# Designing a minibinder against a GNAT family acetyltransferase

The starting design is a 64-residue minibinder that lays its first helix and the end of its third strand against a GNAT family acetyltransferase from Candidatus Izimaplasma. All structures here are predictions, and every change in binding is computed from them rather than measured.

Target sequence, possibly a single domain of the protein: MYEVKFINSMDEFLDATQIILLLKDQMEYIGSPKTNEQLMKTIQLAFKQENAYLLVISDNSHVIGFAFFNIAIGMESAGKYLWLNEMHIHKNYRSKGYGKILFEEMRKWCEENQVVRIMGMADDSEERTKNFYKQQGAEIYKQDIISFKLKK

Starting binder: MSKEEKREELAKEIKDIAKILAELFGAKIAKYTMTKGEEEVKIDYVIEREDGTKKDKVLSAPVE

The two are predicted to dock like this:
């Protein structure tokens, strides 16, 4: 039996090991490996913000997956939009519908919080990921990302 | 990697994460017990702040 809940503080971070390991897997997969300290400090920063959220799906003591996202205000959106920073399902739980469940809880939260758009990125080569979002109703299109690295 | 090697690596990760959590709380690990089970590694630990305040904590993760 699964449960979906927000994690709002380091005291609630009882599944820290599993979530950090999932994040490390994801960061390594996309070619941007991070240390435990880097990830945990980022999560701590998120917990101090009013616009960053960590939503976790778990089965008793096992973390199934998570979504980490930010709420921003966009002139183009004319309102609040969600930037889906990371969404990841543990390899042992993939293709069992948990991704859909997690996304639907996030969508429900958006409706309750007047968020008008959910946005994110998928690597062009990740057909399974793109198909997942299309099944949730996403429009997928290409744009260049402009990026400046500002620290060493 | 053998399952025993996986347990050892997981134990190292769990201990590092526990240490970082303690530091974020302004504390240090005063003592700990690592239980390396067949399907799970667990750390039971006590953190202590400079004022002597102590808390019992636990972290665990399944062996994959």
């Amino acid at each position: 039996m699964y449960e979906v809940k927000f994690i709002n503080s380091m005291d609630e971070f009882l599944d820290a090991t599993q979530i950090i390991l999932l994040l490390k897997d994801q960061m390594e997969y996309i070619g941007s490996p991070k240390t435990n300290e880097q990830l945990m400090k980022t999560i701590q920063l998120a917990f101090k913000q009013e616009n960053a959220y960590l939503l976790v799906i778990s089965d008793n003591s096992h973390v199934i997956g998570f979504a980490f996202f930010n709420i921003a205000i966009g002139m183009e959106s004319a309102g609040k939009y969600l930037w889906l920073n990371e969404m990841h399902i543990h390899k042992n739980y993939r293709s069992k519908g948990y991704g859909k469940i997690l996304f639907e809880e996030m969508r429900k939260w958006c409706e309750e919080n007047q968020v008008v758009r959910i946005m994110g990125m998928a690597d062009d080569s990740e057909e399974r990921t793109k198909n997942f979002y299309k099944q949730q109703g996403a429009e997928i299109y290409k744009q260049d990302i402009i990026s400046f690295k500002l620290k060493k | 990697m053998s399952k025993e090697e996986k347990r050892e690596e997981l134990a190292k990760e769990i201990k590092d994460i526990a240490k970082i959590l303690a530091e974020l709380f302004g504390a240090k690990i005063a003592k700990y017990t690592m239980t390396k089970g067949e399907e799970e590694v667990k750390i039971d630990y006590v953190i202590e702040r400079e004022d002597g305040t102590k808390k019992d904590k636990v972290l665990s993760a399944p062996v994959e």

On the binder's helix, Ile14, Ile17, Ile20, Leu21 and Leu24 cover a patch formed by target Thr17, Ile20, Asn36, Glu37, Met40 and Gln44. Binder Glu13 and Asp16 hydrogen-bond to target Asn36, and Glu13 also pairs with target Lys24. Near the binder's C-terminus, Ala61 and Pro62 rest on target Thr17, Gln18 and His62, while Glu64 hydrogen-bonds to target His90.

Each mutant is built on the baseline, the best design so far, and compared with it. Residues belong to the binder unless labelled as the target's.

## 1. Leu24 to Met, Thr35 to His, Glu64 to Asn

With Leu24 to Met, Thr35 to His and Glu64 to Asn, computed binding goes up. Leu24 reaches only target Gln44, whereas the longer, flexible methionine also lies against target Met40 and Lys41. Asn64 keeps the hydrogen bond to target His90, settles against that residue and adds a bond to target Asn92. Position 35, on the first strand, has no stable contact either way. The credit cannot be divided, and all three substitutions enter the baseline.

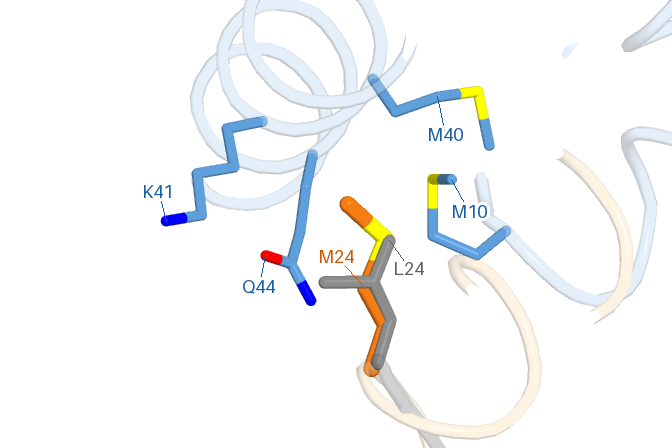
Leu24 to Met beside target Met10, Met40, Lys41 and Gln44, with the old side chain gray, the new one orange and the target's residues blue. Throughout, dashed lines are the polar contacts of just the one model drawn; the text counts only contacts that most of the models share.

## 2. Leu10 to Thr, Asp16 to Leu, Ala61 to Thr

Combining Leu10 to Thr, Asp16 to Leu and Ala61 to Thr sends computed binding far down. The mutant cannot be placed reliably, so only the old contacts offer clues. Leucine cannot supply Asp16's side-chain hydrogen bond to target Asn36, and a branched threonine may crowd target Thr17 where Ala61 fits. Leu10 only grazes the target. The baseline stands.

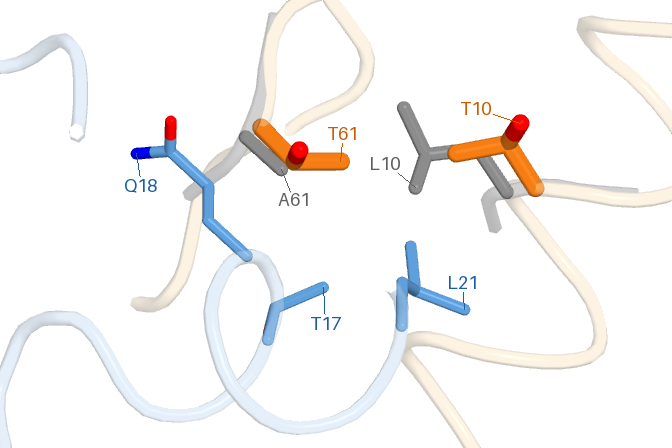
Ala61 to Thr and Leu10 to Thr near target Thr17, Gln18 and Leu21.

## 3. Ser60 to Ile

Ser60 to Ile lowers computed binding sharply. The serine, on the third strand, skims target Thr17 and Gln18. Isoleucine gains a backbone hydrogen bond to target Gln18 and touches target His62, but the binder shifts. Although the helix picks up other contacts, Ile14 and Ala61 leave target Thr17, and Pro62 leaves target Gln18. The bulkier side chain probably does not fit the original arrangement, and serine stays.

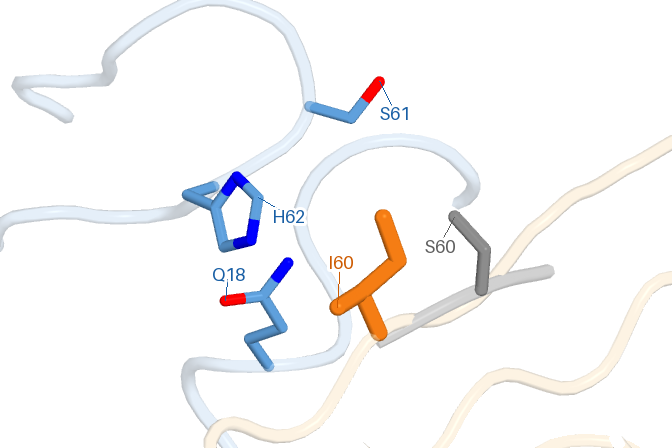
Ser60 to Ile with target Gln18, Ser61 and His62.

## 4. Ile14 to His, Asp56 to Glu, Asn64 to Asp

Computed binding falls steeply with Ile14 to His, Asp56 to Glu and Asn64 to Asp, and the mutant is set aside. Its position on the target is uncertain. Histidine alters the surface that meets target Thr17, while aspartate lacks the amide donor Asn64 can offer near target His90 and Asn92. Asp56 has no lasting contact to lose.

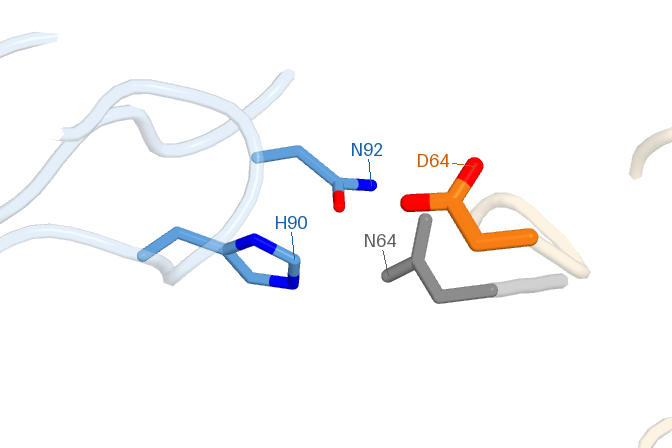
Asn64 to Asp near target His90 and Asn92, with the mutant laid onto the baseline's pose.

## 5. Ile14 to His

On its own, Ile14 to His takes computed binding down. The histidine gives up isoleucine's contact with target Thr17 and merely brushes target Leu21. As the binder moves, Leu21 and Phe25 find target Leu14, but Ile17 loses target Thr17 and Met24 loses target Gln44. In these surroundings the polar ring seems to unseat the helix, and the baseline is unchanged.

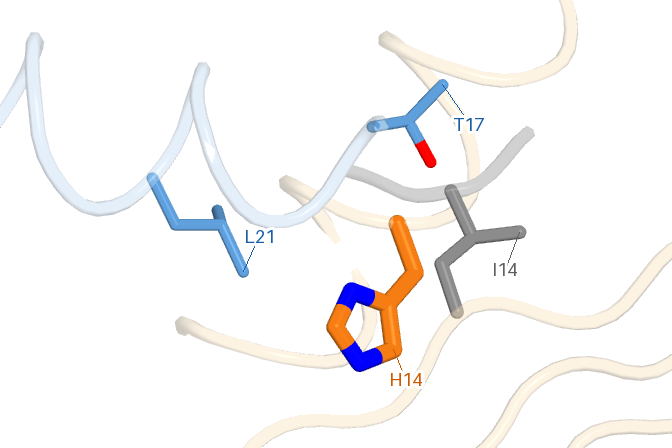
Ile14 to His beside target Thr17 and Leu21.

## 6. Ile20 to Phe, Leu59 to Trp, Ser60 to Glu

Ile20 to Phe, Leu59 to Trp and Ser60 to Glu together bring computed binding far down. No trustworthy binding mode emerges. All three side chains grow, Ile20 in its seat on target Asn36, Glu37 and Met40, and the other two where the strand runs close to target Thr17. Crowding is a plausible cause, and none is kept.

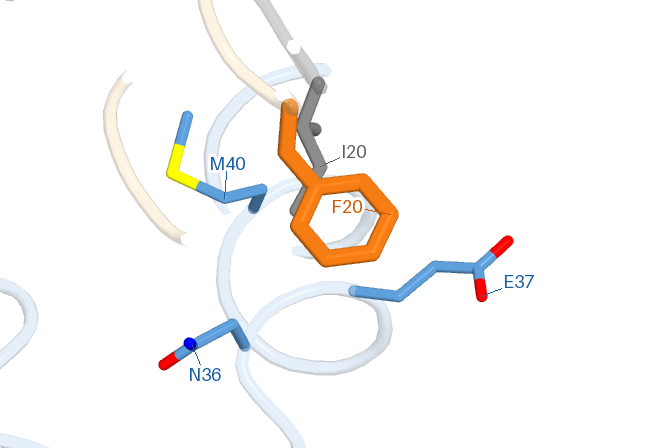
Ile20 to Phe against target Asn36, Glu37 and Met40.

## 7. Pro62 to Ser

Replacing Pro62 with Ser reduces computed binding. The proline ring sits against target Gln18 and His62, whereas serine makes only glancing contact with target Asn92. Asn64 also loses its hydrogen bonds to target His90 and Asn92, suggesting that the rigid proline positions the tail. Proline is retained.

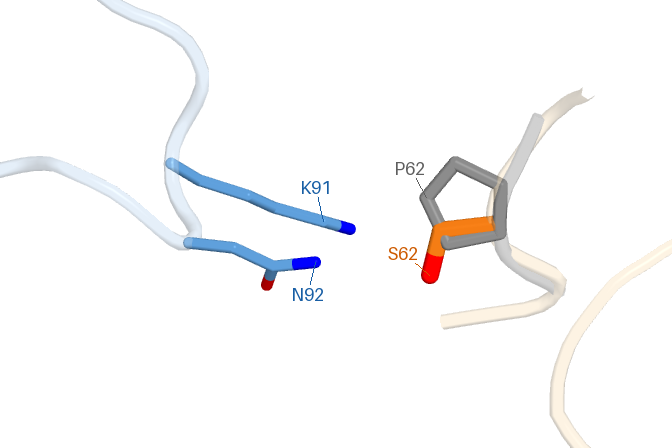
Pro62 to Ser near target Lys91 and Asn92, with the old binder laid onto the new pose.

## 8. Val58 to Ala

Computed binding goes down with Val58 to Ala, so valine remains. Neither residue touches the target consistently, and the contacts do not explain the result. Branched side chains generally favor strands, so alanine may weaken the binder's sheet.

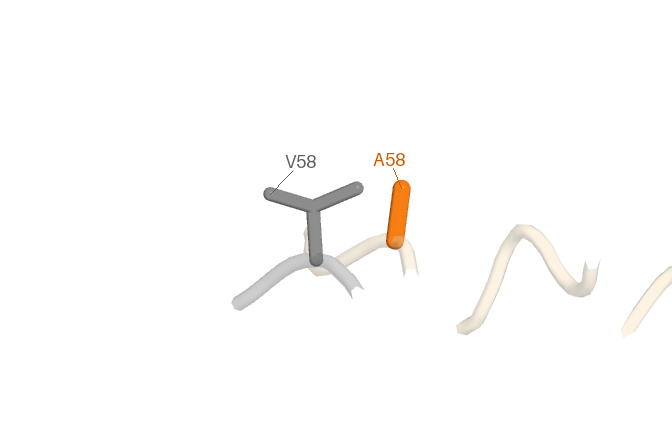
Val58 to Ala, with no target residue near enough to be drawn.

## 9. Glu13 to Asn, Ile14 to Ser, Leu59 to Ala

The mutant carrying Glu13 to Asn, Ile14 to Ser and Leu59 to Ala has lower computed binding. Asn13 keeps its contacts with target Leu21 and Asn36, but the salt bridge to target Lys24 becomes a hydrogen bond. Ser14 hardly reaches target Thr17, and Ala59, like the leucine, stays marginal. Despite a few new contacts elsewhere, Ala61 also leaves target Thr17, and Lys6 approaches the like-charged target Lys91. Thinner coverage of the threonine may contribute. The baseline holds.

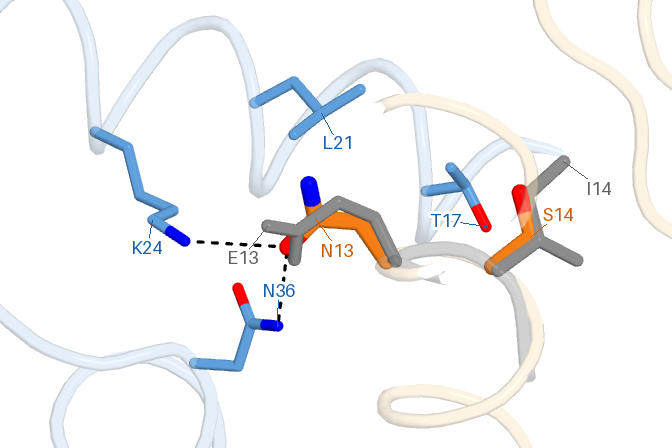
Glu13 to Asn and Ile14 to Ser with target Thr17, Leu21, Lys24 and Asn36.

## 10. Ile17 to Thr, Lys57 to Glu, Pro62 to His

A large drop in computed binding follows Ile17 to Thr, Lys57 to Glu and Pro62 to His. The mutant has no dependable placement and is discarded. Threonine shrinks a central hydrophobic anchor spanning target Thr17, Ile20, Asn36 and Met40. Glu57 puts negative charge near target Asp11, and histidine removes the proline ring. Any of these could be responsible.

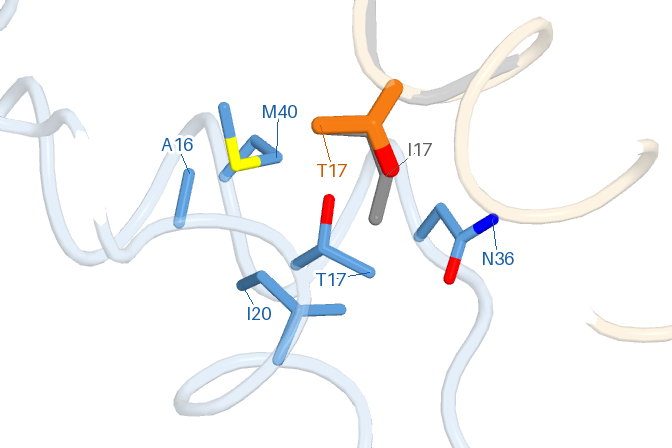
Ile17 to Thr among target Ala16, Thr17, Ile20, Asn36 and Met40, with the mutant laid onto the baseline's pose.

## 11. Ile20 to His

Ile20 to His moves computed binding down. Histidine still meets target Glu37 and Met40 but lets go of target Asn36, and Met24 slips off target Lys41. A flat, polar ring apparently fills this site less well than the isoleucine, which stays.

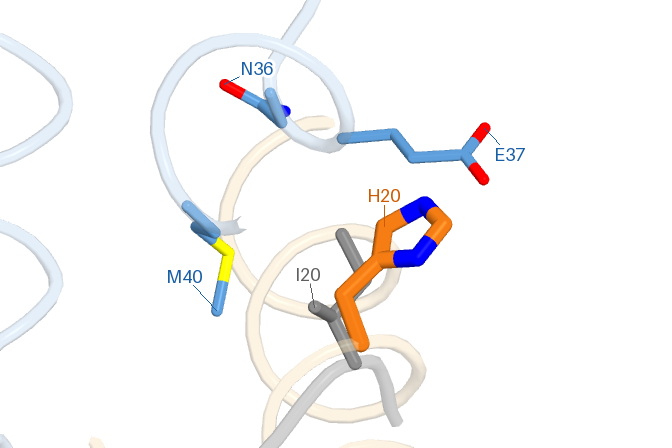
Ile20 to His beside target Asn36, Glu37 and Met40.

## 12. Ile14 to His, Phe25 to Lys, Val58 to Thr

Computed binding goes up when Ile14 to His joins Phe25 to Lys and Val58 to Thr. His14 now both touches and hydrogen-bonds to target Thr17. Where Phe25 and Val58 had no steady partners, Lys25 forms a salt bridge with target Asp11 and Thr58 rests on target Leu14. Ser60 and Ala61 engage target Gln18, while Ala61 loses target Thr17 and Asn64 loses its bond to target Asn92.

Since His14 alone was unfavorable, the gain depends on one or both of its companions, which may hold the helix where the ring can fit. All three join the baseline.

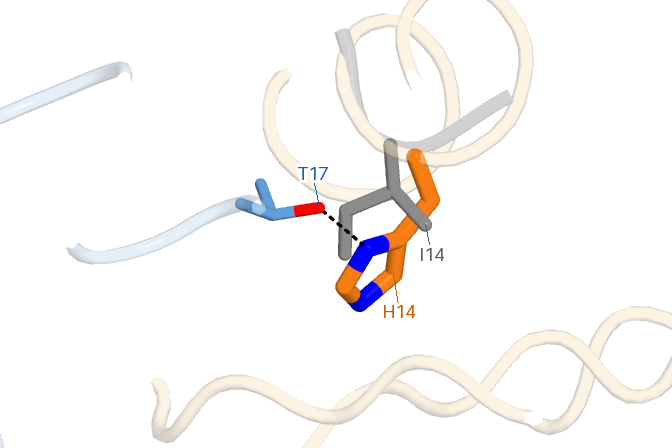
Ile14 to His next to target Thr17.

## 13. Glu13 to Asn

As a single substitution, Glu13 to Asn raises computed binding. Asparagine preserves the contact with target Leu21 and the hydrogen bond to target Asn36, while giving up the salt bridge to target Lys24, which appears dispensable. Farther away, Glu40 meets target His62 and Asn64 lies against target His90, as Ser60 and Ala61 release target Gln18. The local contacts alone do not explain the gain. Asn13 is carried forward.

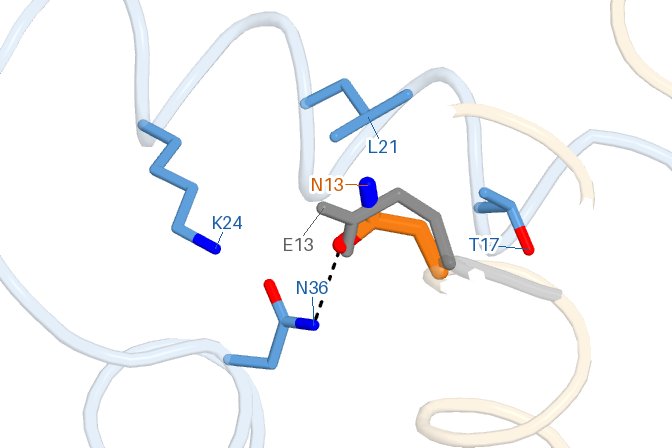
Glu13 to Asn with target Thr17, Leu21, Lys24 and Asn36.

## 14. Lys31 to Glu, Lys36 to Phe, Ser60 to Ile

With Lys31 to Glu, Lys36 to Phe and Ser60 to Ile, computed binding plunges. The predicted placement is unreliable. Neither first-strand lysine holds the target, but Ser60 by now lies against target Leu14 and shares a backbone hydrogen bond with it. Isoleucine is the likeliest cause, given its effect alone in mutant 3. The baseline is kept.

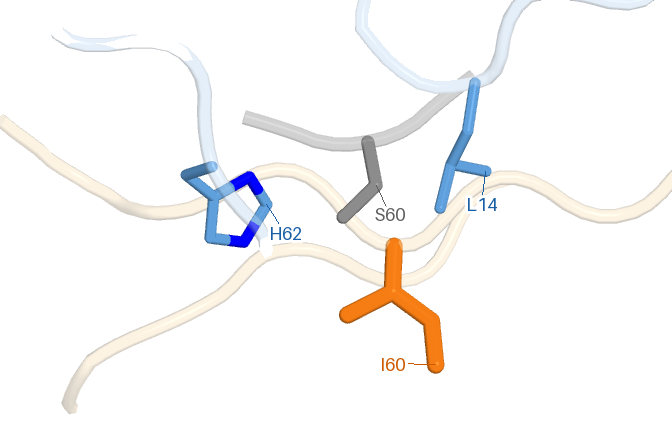
Ser60 to Ile near target Leu14 and His62, with the mutant laid onto the baseline's pose.

## 15. His14 to Gln

Changing His14 to Gln lowers computed binding. Glutamine reproduces both the contact and the hydrogen bond with target Thr17, though Glu40 loses target His62. The contacts say little about why, but the stiffer ring may fit this baseline better. Histidine remains.

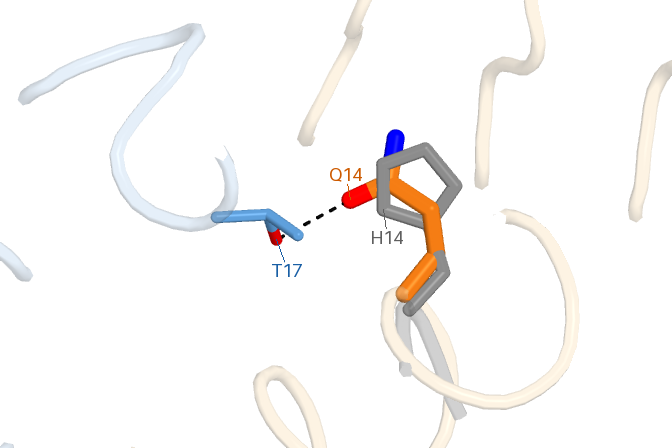
His14 to Gln next to target Thr17.

## 16. His14 to Phe, Leu21 to Arg, Lys25 to Arg

His14 to Phe, Leu21 to Arg and Lys25 to Arg drive computed binding far down, and none is adopted. The mutant finds no convincing position. Phenylalanine cannot replace histidine's hydrogen bond to target Thr17, and Arg21 brings charge to a hydrophobic site at target Met10 and Met40. Arg25 could in principle still pair with target Asp11.

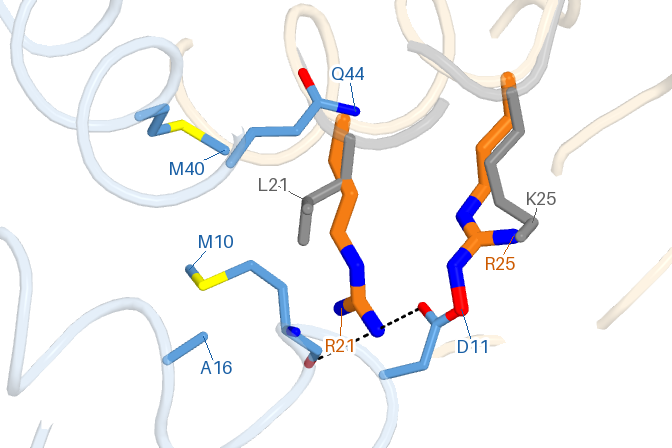
Leu21 to Arg and Lys25 to Arg near target Met10, Asp11, Ala16, Met40 and Gln44.

## What the target wants from a binder

The best design is mutant 13, with computed binding far above the start and a confidently predicted interface. It carries Asn13, His14, Met24, Lys25, His35, Thr58 and Asn64.

Final binder: MSKEEKREELAKNHKDIAKILAEMKGAKIAKYTMHKGEEEVKIDYVIEREDGTKKDKTLSAPVN

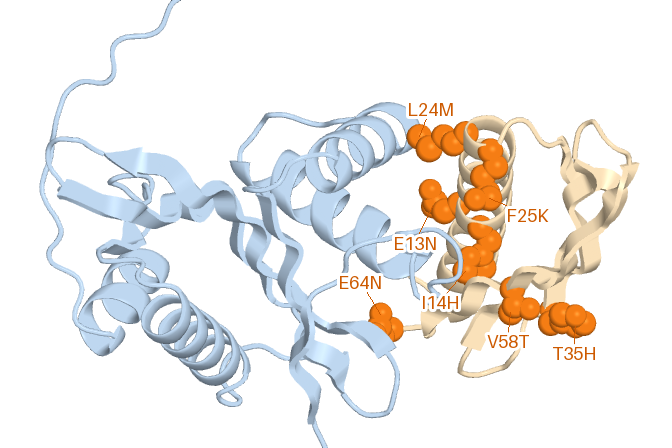
The whole final complex, with the target pale blue, the binder pale orange and side chains that differ from the start as orange spheres.

The predictions favor a nonpolar, nonaromatic helix face, with Ile17, Ile20, Leu21 and Met24 gathered around target Met40. Polar groups border it: Asn13 and Asp16 bond to target Asn36, and His14 bonds to target Thr17, though histidine is favored only in the company of Lys25 and Thr58. Positive charge suits the acidic edge, where Lys25, Lys55 and Lys57 pair with target Asp11 and Glu12.

Along the third strand, the predictions favor a branched residue at 58, a small Ser60 close to target Leu14, and a rigid Pro62 leading Asn64 to target His90. They argue against bulk at 60, rings at 20, and replacing the proline. Polar or charged residues at 17 and 21 also look risky, although that evidence comes only from combined substitutions.